Mutations in a nanobody designed against a Panagrolaimus davidi C-type lectin

The target was a C-type lectin domain-containing protein from Panagrolaimus davidi, possibly a single domain of it.

Target sequence: MTCDYARKLCSNLSSTLTSIHSAKENIFIAGISLSNEYNATAYTAIGLIGEKNTWKWLDGTAYNFTNMYYWDDQIGTPKDGFCAYMRTQAQDIYLSTWFKHEVNFRGFKQAVCKMNANL

Starting nanobody, numbered sequentially along the chain: QVQLVESGGGLVQAGGSLRLSCAASGFTFRILSMAWYRQAPGKEREWVAAIAYETGVTRYADSVKGRFTISRDNAKNTVYLQMNSLKPEDTAVYYCNVEEGDYLGRHYHYWGQGTQVTVSA

Co-folded model of the target and the binder:
């Protein structure tokens, strides 16, 4: 699935792609999304989108925590047309780490939706 | 072209040690991680150890923890596997794996040709 498909999937369930605000929450999300496939293609969509050179959570919460992989000023920097994914493969050196991907990337196996329990 | 050259395999008695090396070259983008896998005859390839290129964080399969140590020399784009207290069940072809990432978020995996490790009883 793509970022846009994952976003629509959560919206159809009256929910939003999850935000993440602490290391403890990040580990929890990784744990519920864990795949036992050994290759590095096990990606889980999260609710982070690039907008005007900033990262923003789709649920509108503050971007106050990150586990984004950064390299130079090119990998991990926010940009329009990009979203972020968590690697959720068991045995992966980057398990729970977020990576920037273009929104049309088709390699995501799953998404984590957060229900709006405070309606 | 991306090239991986493994070395250091051989025949060793149980309890002995070997050091594997994998020199990587020809990358266009950034190396994200380096890892070792192994495959015994009639078995599936299994992960052994990995190291994050930037941070040096390591992970090991339970079967090798405390006996094997992965390390790297980023100046030479080389990863090492120090194998101590070798057992006959460690007998396999050992493969180097290197992960490259571009700035669009695409990840590429490259594999070496493998080096044979044989541990006699």
């Amino acid at each position: 699935m793509t970022c846009d498909y994952a976003r629509k999937l959560c919206s159809n369930l009256s929910s939003t792609l999850t935000s993440i605000h602490s290391a403890k929450e990040n580990i929890f999300i990784a744990g519920i999304s864990l795949s036992n496939e050994y290759n590095a293609t096990a990606y889980t969509a999260i609710g982070l989108i690039g907008e005007k050179n900033t990262w923003k959570w789709l649920d509108g919460t503050a971007y106050n925590f990150t586990n984004m992989y950064y390299w130079d000023d090119q990998i991990g920097t926010p940009k329009d047309g990009f979203c972020a994914y968590m690697r959720t493969q068991a045995q992966d050196i980057y398990l729970s780490t977020w990576f920037k991907h273009e929104v049309n990337f088709r390699g995501f196996k799953q998404a984590v939706c957060k229900m709006n329990a405070n309606l | 072209q991306v090239q991986l050259v493994e070395s250091g395999g051989g025949l060793v008695q149980a309890g002995g040690s070997l050091r594997l090396s994998c020199a990587a070259s020809g990358f266009t983008f950034r190396i994200l991680s380096m890892a070792w896998y192994r495959q015994a005859p009639g078995k599936e390839r299994e992960w052994v150890a990995a190291i994050a290129y930037e941070t040096g964080v390591t992970r090991y399969a339970d079967s090798v923890k405390g006996r094997f140590t992965i390390s790297r020399d980023n100046a030479k784009n080389t990863v090492y596997l120090q194998m101590n207290s070798l057992k006959p069940e460690d007998t396999a072809v050992y493969y180097c794996n290197v992960e490259e990432g571009d700035y669009l978020g695409r990840h590429y995996h490259y594999w070496g040709q493998g080096t044979q490790v044989t541990v006699s009883a």

All structures and outcomes described here were predicted by computation, and none was measured in an experiment.

Step 1 introduced R106Y in the nanobody's CDR3, and predicted binding was improved. The arginine had made no lasting contact, whereas the tyrosine lay against target H101, E102 and F105 and hydrogen-bonded to E102. A broad ring with a polar tip probably suited this mix of aromatic and acidic residues. Elsewhere, binder R59 gained a hydrogen bond to the backbone of target A90, and binder Y37 lost contact with target Y38. This design became the current lead.

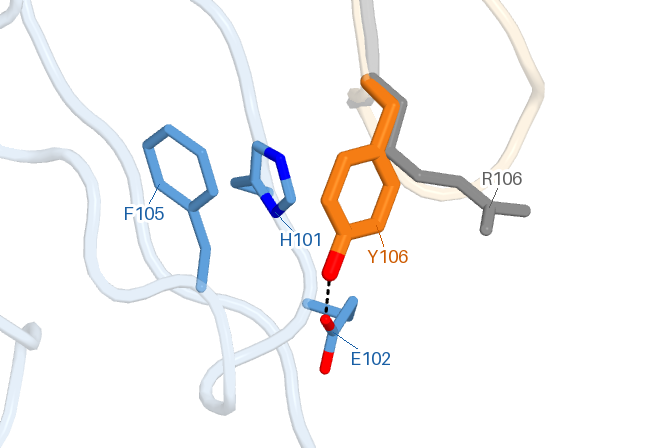
R106Y beside target H101, E102 and F105, with the old side chain in gray, the new one in orange and target residues in blue. Throughout, dashed lines are the polar contacts of just the one model drawn; the text follows the consensus of the predictions, so the two can differ.

Step 2 tried G105E at the neighbouring position, and predicted affinity fell. The glutamate kept the glycine's backbone hydrogen bond to target H101 and added contacts with target I75 and K100. However, binder L104 lost its main-chain hydrogen bond with target E102, binder Y106 stopped resting on that residue, and binder R30 lost a salt bridge to target D72. Making room for a side chain may have displaced the loop.

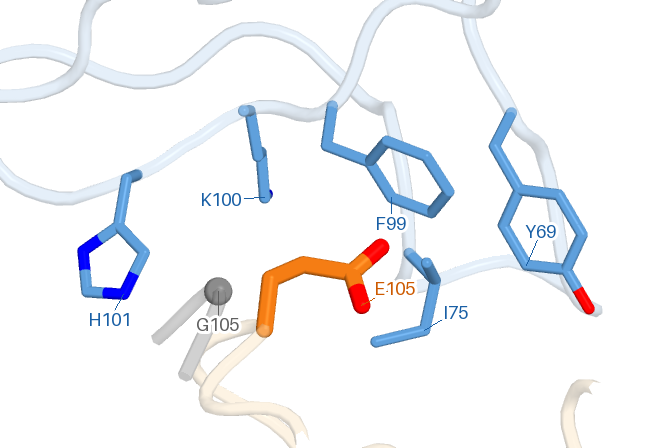
G105E with target Y69, I75, F99, K100 and H101.

In step 3, the CDR3 mutation D102E was predicted to be neutral. Neither acid held a persistent contact with the target, so the extra length presumably mattered little. Binder R59 lost its hydrogen bond to the backbone of target A90 at no evident cost. The current lead kept its aspartate.

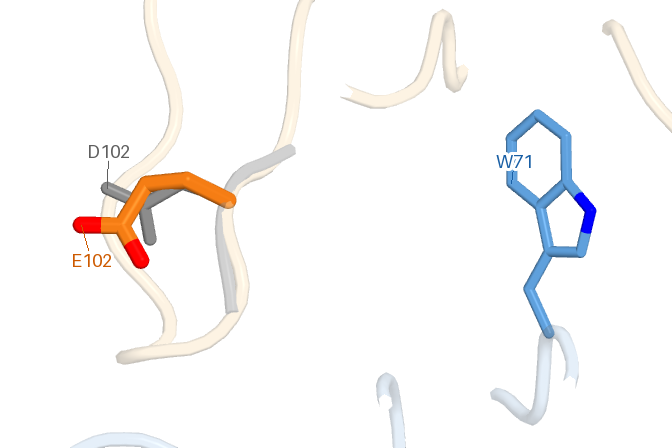
Binder mutation D102E with target W71.

Step 4 combined G101Q and Y106D in CDR3, and the design ranked worse. The glutamine reached target F99, while the aspartate replaced the tyrosine's broad contact with a hydrogen bond to target H101. Binder G105 lost its own bond to that histidine. Gains by binder L32, A50 and H107, with target F99, I93 and Y85 respectively, did not compensate. Losing the ring was a plausible cause, but the two mutations were not separated.

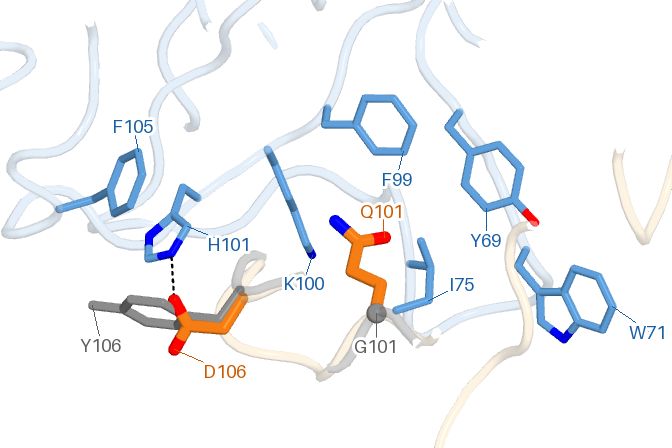
G101Q and Y106D among target residues including F99, K100, H101 and F105.

With G105L in step 5, the modelled interface deteriorated sharply. The leucine pressed against target K100 and H101 and retained the backbone bond to H101, and binder H109 gained a hydrogen bond to target T41. As with glutamate, though, the main-chain bond between binder L104 and target E102 disappeared. An acidic and a hydrophobic residue had caused the same loss, suggesting a problem of space or backbone shape.

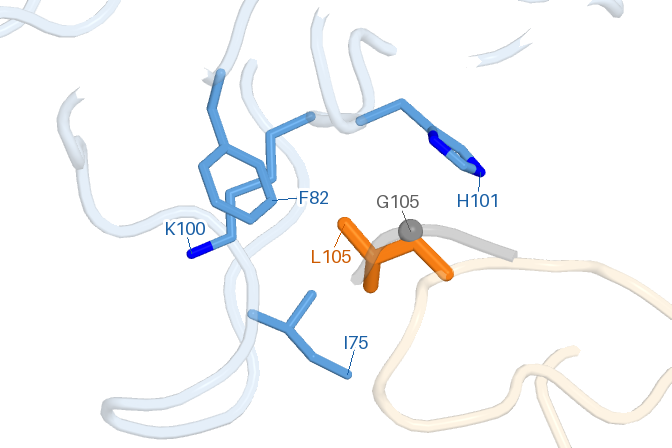
G105L with target I75, F82, K100 and H101.

Step 6 made H107L in CDR3, and predicted affinity rose. The histidine had hydrogen-bonded to target R87 and leaned on target F99; the leucine settled against target T41 and Y43 instead. A nonpolar fit against the threonine and the tyrosine ring was apparently worth more than the polar bond it replaced. H107L joined R106Y in the current lead.

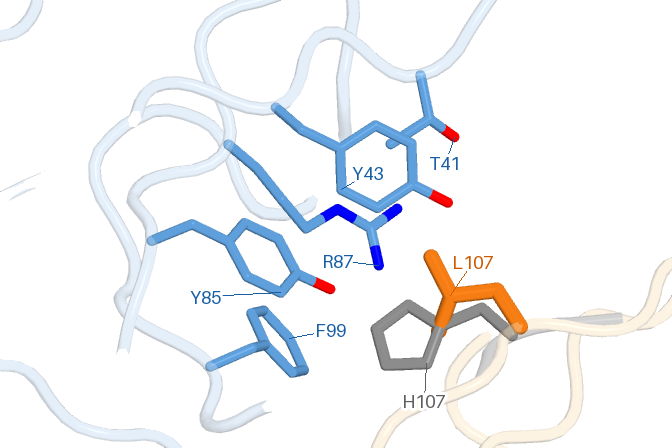
H107L with target T41, Y43, Y85, R87 and F99.

Step 7 placed S33D in CDR1 and reduced predicted binding. The serine had only grazed target I93 and Y94. The aspartate made fuller contact with both, but brought its negative charge near target D92. Repulsion, along with the cost of stripping water from a carboxylate beside hydrophobic residues, probably outweighed the closer fit.

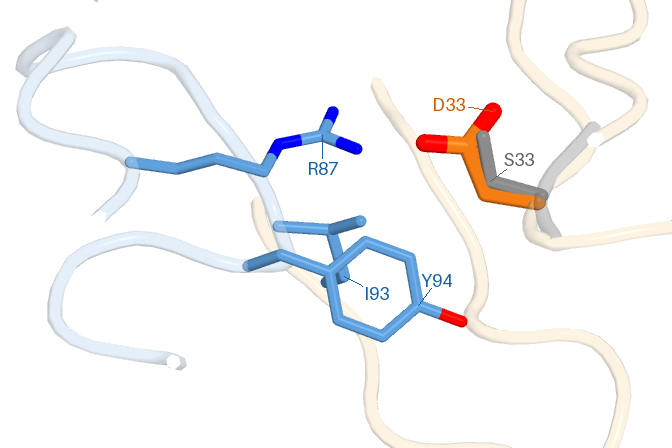
S33D with target R87, I93 and Y94.

Y106L, in step 8, was predicted to be strongly deleterious. The leucine still touched target H101 and F105 and made a backbone hydrogen bond to H101, but both the packing and the hydrogen bond with target E102 were gone. Hydrophobic bulk alone seemed a poor substitute for the tyrosine's flat ring and hydroxyl.

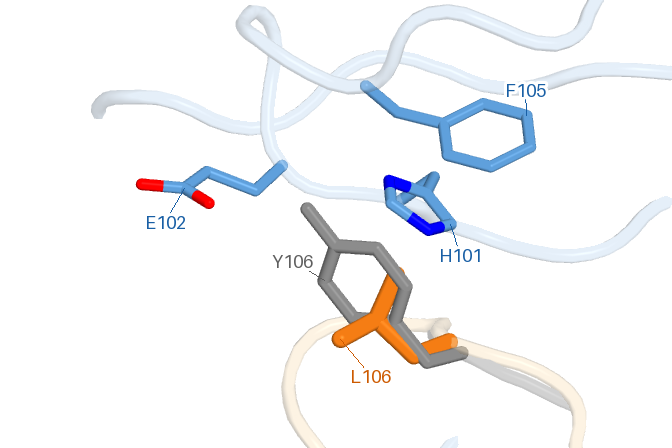
Y106L with target H101, E102 and F105.

Step 9 paired E54D in CDR2 with L104D in CDR3, and the modelled interface improved. Binder E54 had scarcely reached target Y69, whereas the shorter aspartate rested against it and formed a hydrogen bond. At binder position 104, aspartate preserved the leucine's backbone bonds to target H101 and E102 and its contact with E102. The visible gain therefore lay at position 54, although neither mutation was tested alone. Both were carried into the current lead, alongside R106Y and H107L.

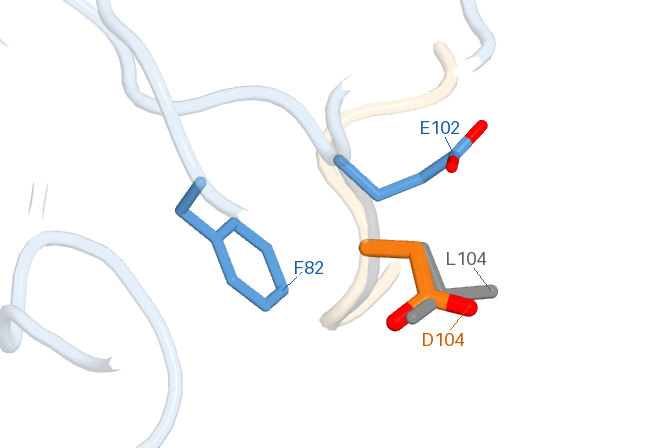
L104D with target F82 and E102.

Step 10 tested L107Q, which ranked worse than the current lead. The glutamine formed hydrogen bonds to target Y43, Y85 and R87 but gave up the leucine's packing against target T41 and Y43. Polar groups must shed water to bond at an interface, which may explain why the new bonds did not repay the lost nonpolar contact.

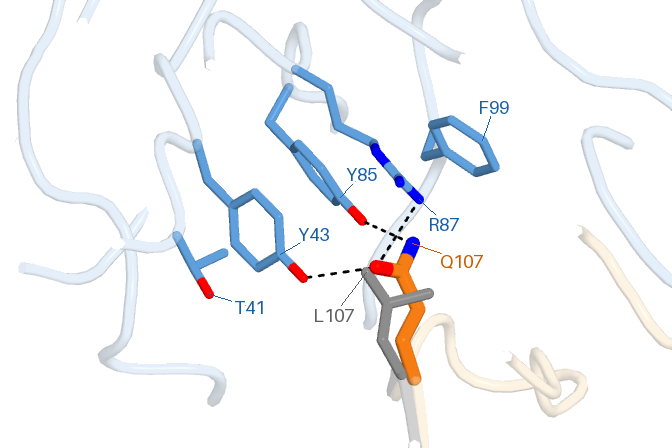
L107Q with target T41, Y43, Y85, R87 and F99.

In step 11, Y106R restored the starting residue, and predicted affinity fell steeply. The arginine formed a salt bridge with target E102 but did not cover target H101 and F105 as the tyrosine had. Binder D104 and G105 both lost their backbone bonds to target H101, and D104 sat near the like charge of target E102. Binder A52 also parted from target Y94. The tyrosine may thus have helped hold the adjacent backbone in place.

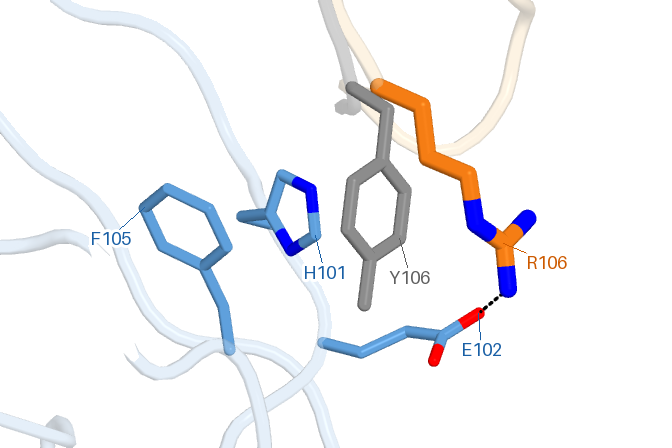
Y106R with target H101, E102 and F105.

Step 12 introduced L107K, and predicted binding was reduced. The lysine hydrogen-bonded to target Y85 and lay against target F99, abandoning the leucine's contacts with T41 and Y43, while binder R59 lost contact with target Q91. Histidine, glutamine and lysine had each found polar partners here and each ranked below leucine, pointing to a preference for a nonpolar side chain.

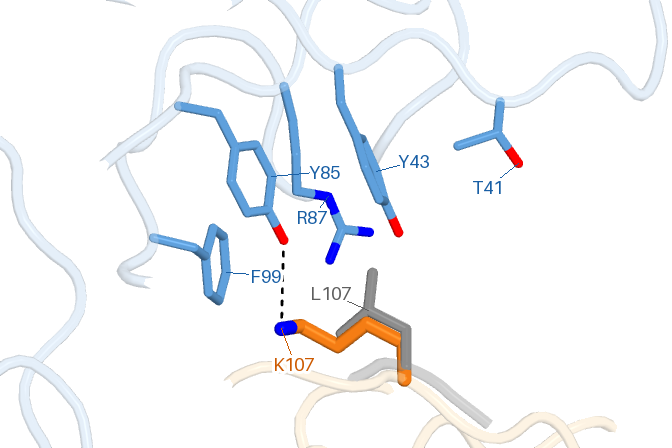
L107K with target T41, Y43, Y85, R87 and F99.

The CDR3 mutation Y103E, in step 13, was predicted to be deleterious. The tyrosine had rested on target W71, Q74 and I75, whereas the glutamate only brushed target F82 and K100. Binder R30 gained a salt bridge with target D72, but binder L32 lost contact with target F99. A charged side chain was probably a poor match for the tryptophan and isoleucine that the ring had covered.

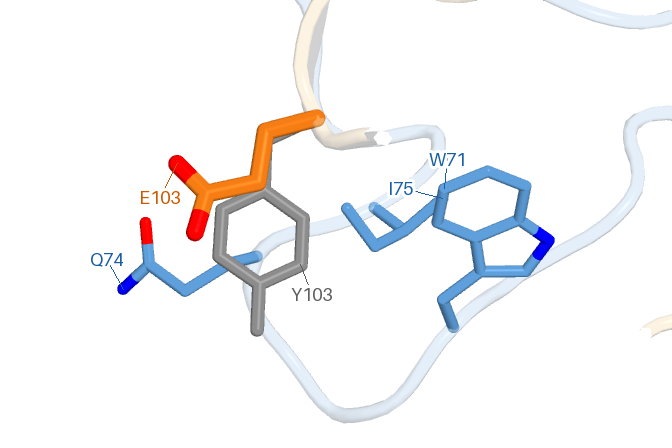
Y103E with target W71, Q74 and I75.

Step 14 tried the shorter acid, Y103D, and the design likewise ranked worse. The aspartate left target W71, Q74 and I75 and made only glancing contact with target F82 and K100. No other contacts changed this time, strengthening the inference that the tyrosine's own packing mattered.

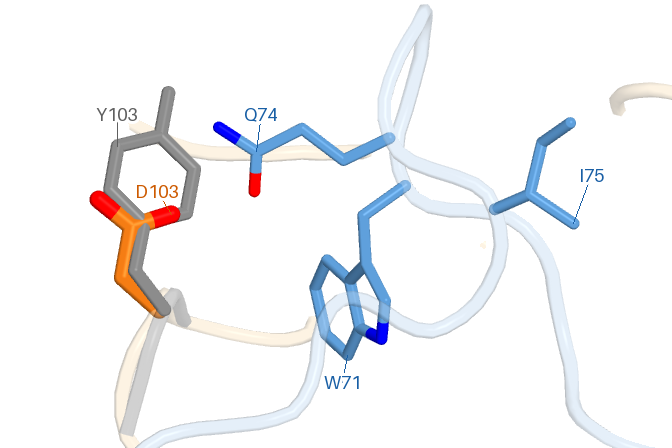
Y103D with target W71, Q74 and I75.

Step 15 made G105R, and predicted binding was greatly reduced. The arginine kept the backbone bond to target H101 and touched target E102. Binder D104 gained salt bridges to target K79 and K100 and contact with F82, but lost its backbone bond to H101. In CDR1, R30 and L32 lost contact with target I75 and F99 respectively. The new charge pairs apparently could not offset a poorer seating of the loops.

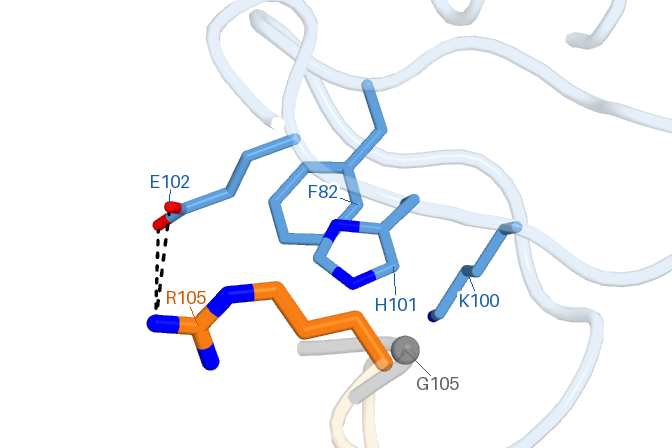
G105R with target F82, K100, H101 and E102.

G105Y followed in step 16 and ranked far worse. The tyrosine lay against target K100 and kept the backbone bond to target H101, yet binder D104 lost its backbone bonds to both H101 and E102 of the target. Binder L32 also came away from target F99. Once again, a side chain at position 105 gained contact while its neighbour lost backbone bonding.

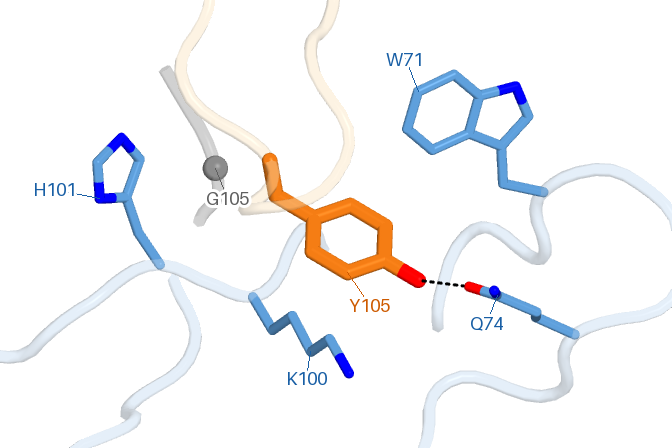
G105Y with target W71, Q74, K100 and H101.

With I31N in CDR1, in step 17, predicted affinity fell. The isoleucine had made only marginal contact with target Y69, and the asparagine had no stable partner. Binder A52 lost its contact with target Y94. These small changes did not clearly explain the result, though an indirect effect on loop shape was possible.

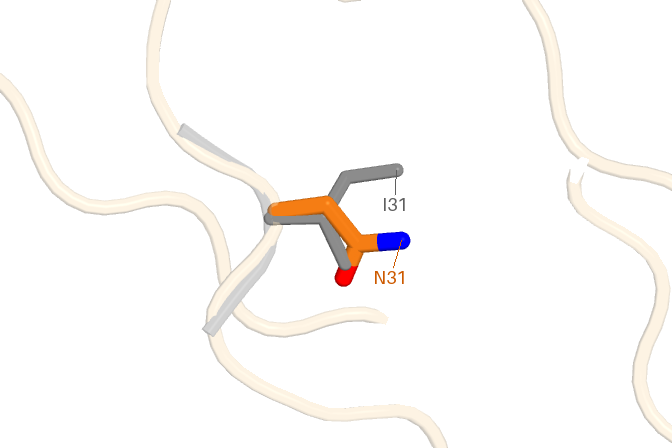
I31N, with no target residue near enough to be drawn.

Step 18 combined Y103F with G105D, and the modelled interface deteriorated markedly. The phenylalanine stayed on target W71 and Q74 but no longer reached I75. The aspartate lay against target K100 and bonded to its backbone, replacing the glycine's bond to target H101. Binder D104 lost its backbone bonds to target H101 and E102 while gaining a salt bridge to K79. Binder R59 lost its bond to the backbone of target D92, and binder Y37 met target Y38. The pattern resembled the other replacements of G105, but a contribution from Y103F could not be excluded.

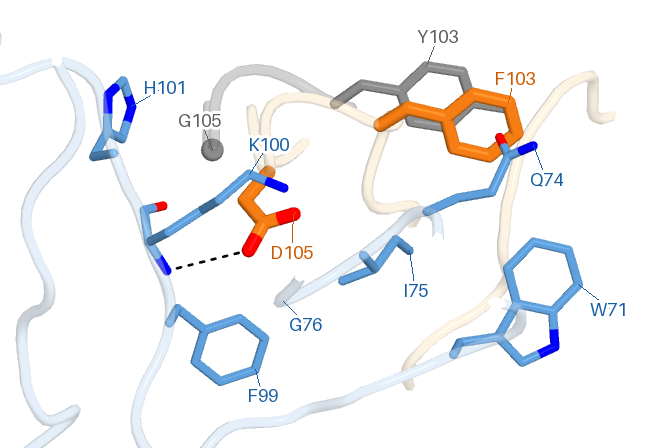
Y103F and G105D among target residues including W71, Q74, I75, K100 and H101.

The best design overall was the lead from step 9, carrying E54D, L104D, R106Y and H107L. It ranked far better than the starting nanobody, and its interface was predicted with confidence.

Final sequence: QVQLVESGGGLVQAGGSLRLSCAASGFTFRILSMAWYRQAPGKEREWVAAIAYDTGVTRYADSVKGRFTISRDNAKNTVYLQMNSLKPEDTAVYYCNVEEGDYDGYLYHYWGQGTQVTVSA

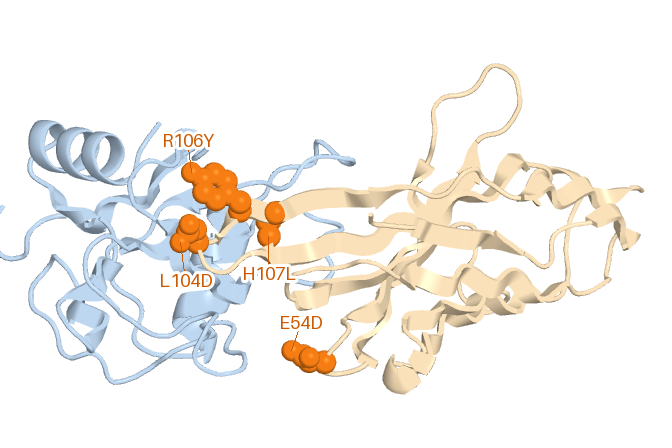
The whole final complex, with the target in pale blue, the binder in pale orange and the side chains that differ from the start as orange spheres.

Against this target, the predictions favored an interface built around binder residues 103 to 107. They preferred tyrosine at 103, over target W71, Q74 and I75, and tyrosine at 106, covering target H101 and F105 while bonding to E102. Between these rings, the backbone of binder positions 104 and 105 bonded to target H101 and E102. Position 104 did so with either leucine or aspartate, but position 105 favored glycine over every replacement tried, probably for its small size or backbone freedom. At 107, the preference was for nonpolar leucine against target T41 and Y43.

Around that segment, the best model placed a short hydrogen-bond acceptor, binder D54, at target Y69. Binder R30 lay on target W71 and I75, and binder L32 on target Y69, Y94 and F99. Binder W47, A50, A52 and R59 held the target loop from A90 to Y94, and binder E99 formed a salt bridge with target R87. Apart from position 54, these supporting positions were never varied, so their preferences remained untested. The predictions disfavored any side chain at binder position 105, acids at 103 or at 33 near target D92, asparagine in place of I31, and trading the packing at 106 or 107 for extra hydrogen bonds or salt bridges.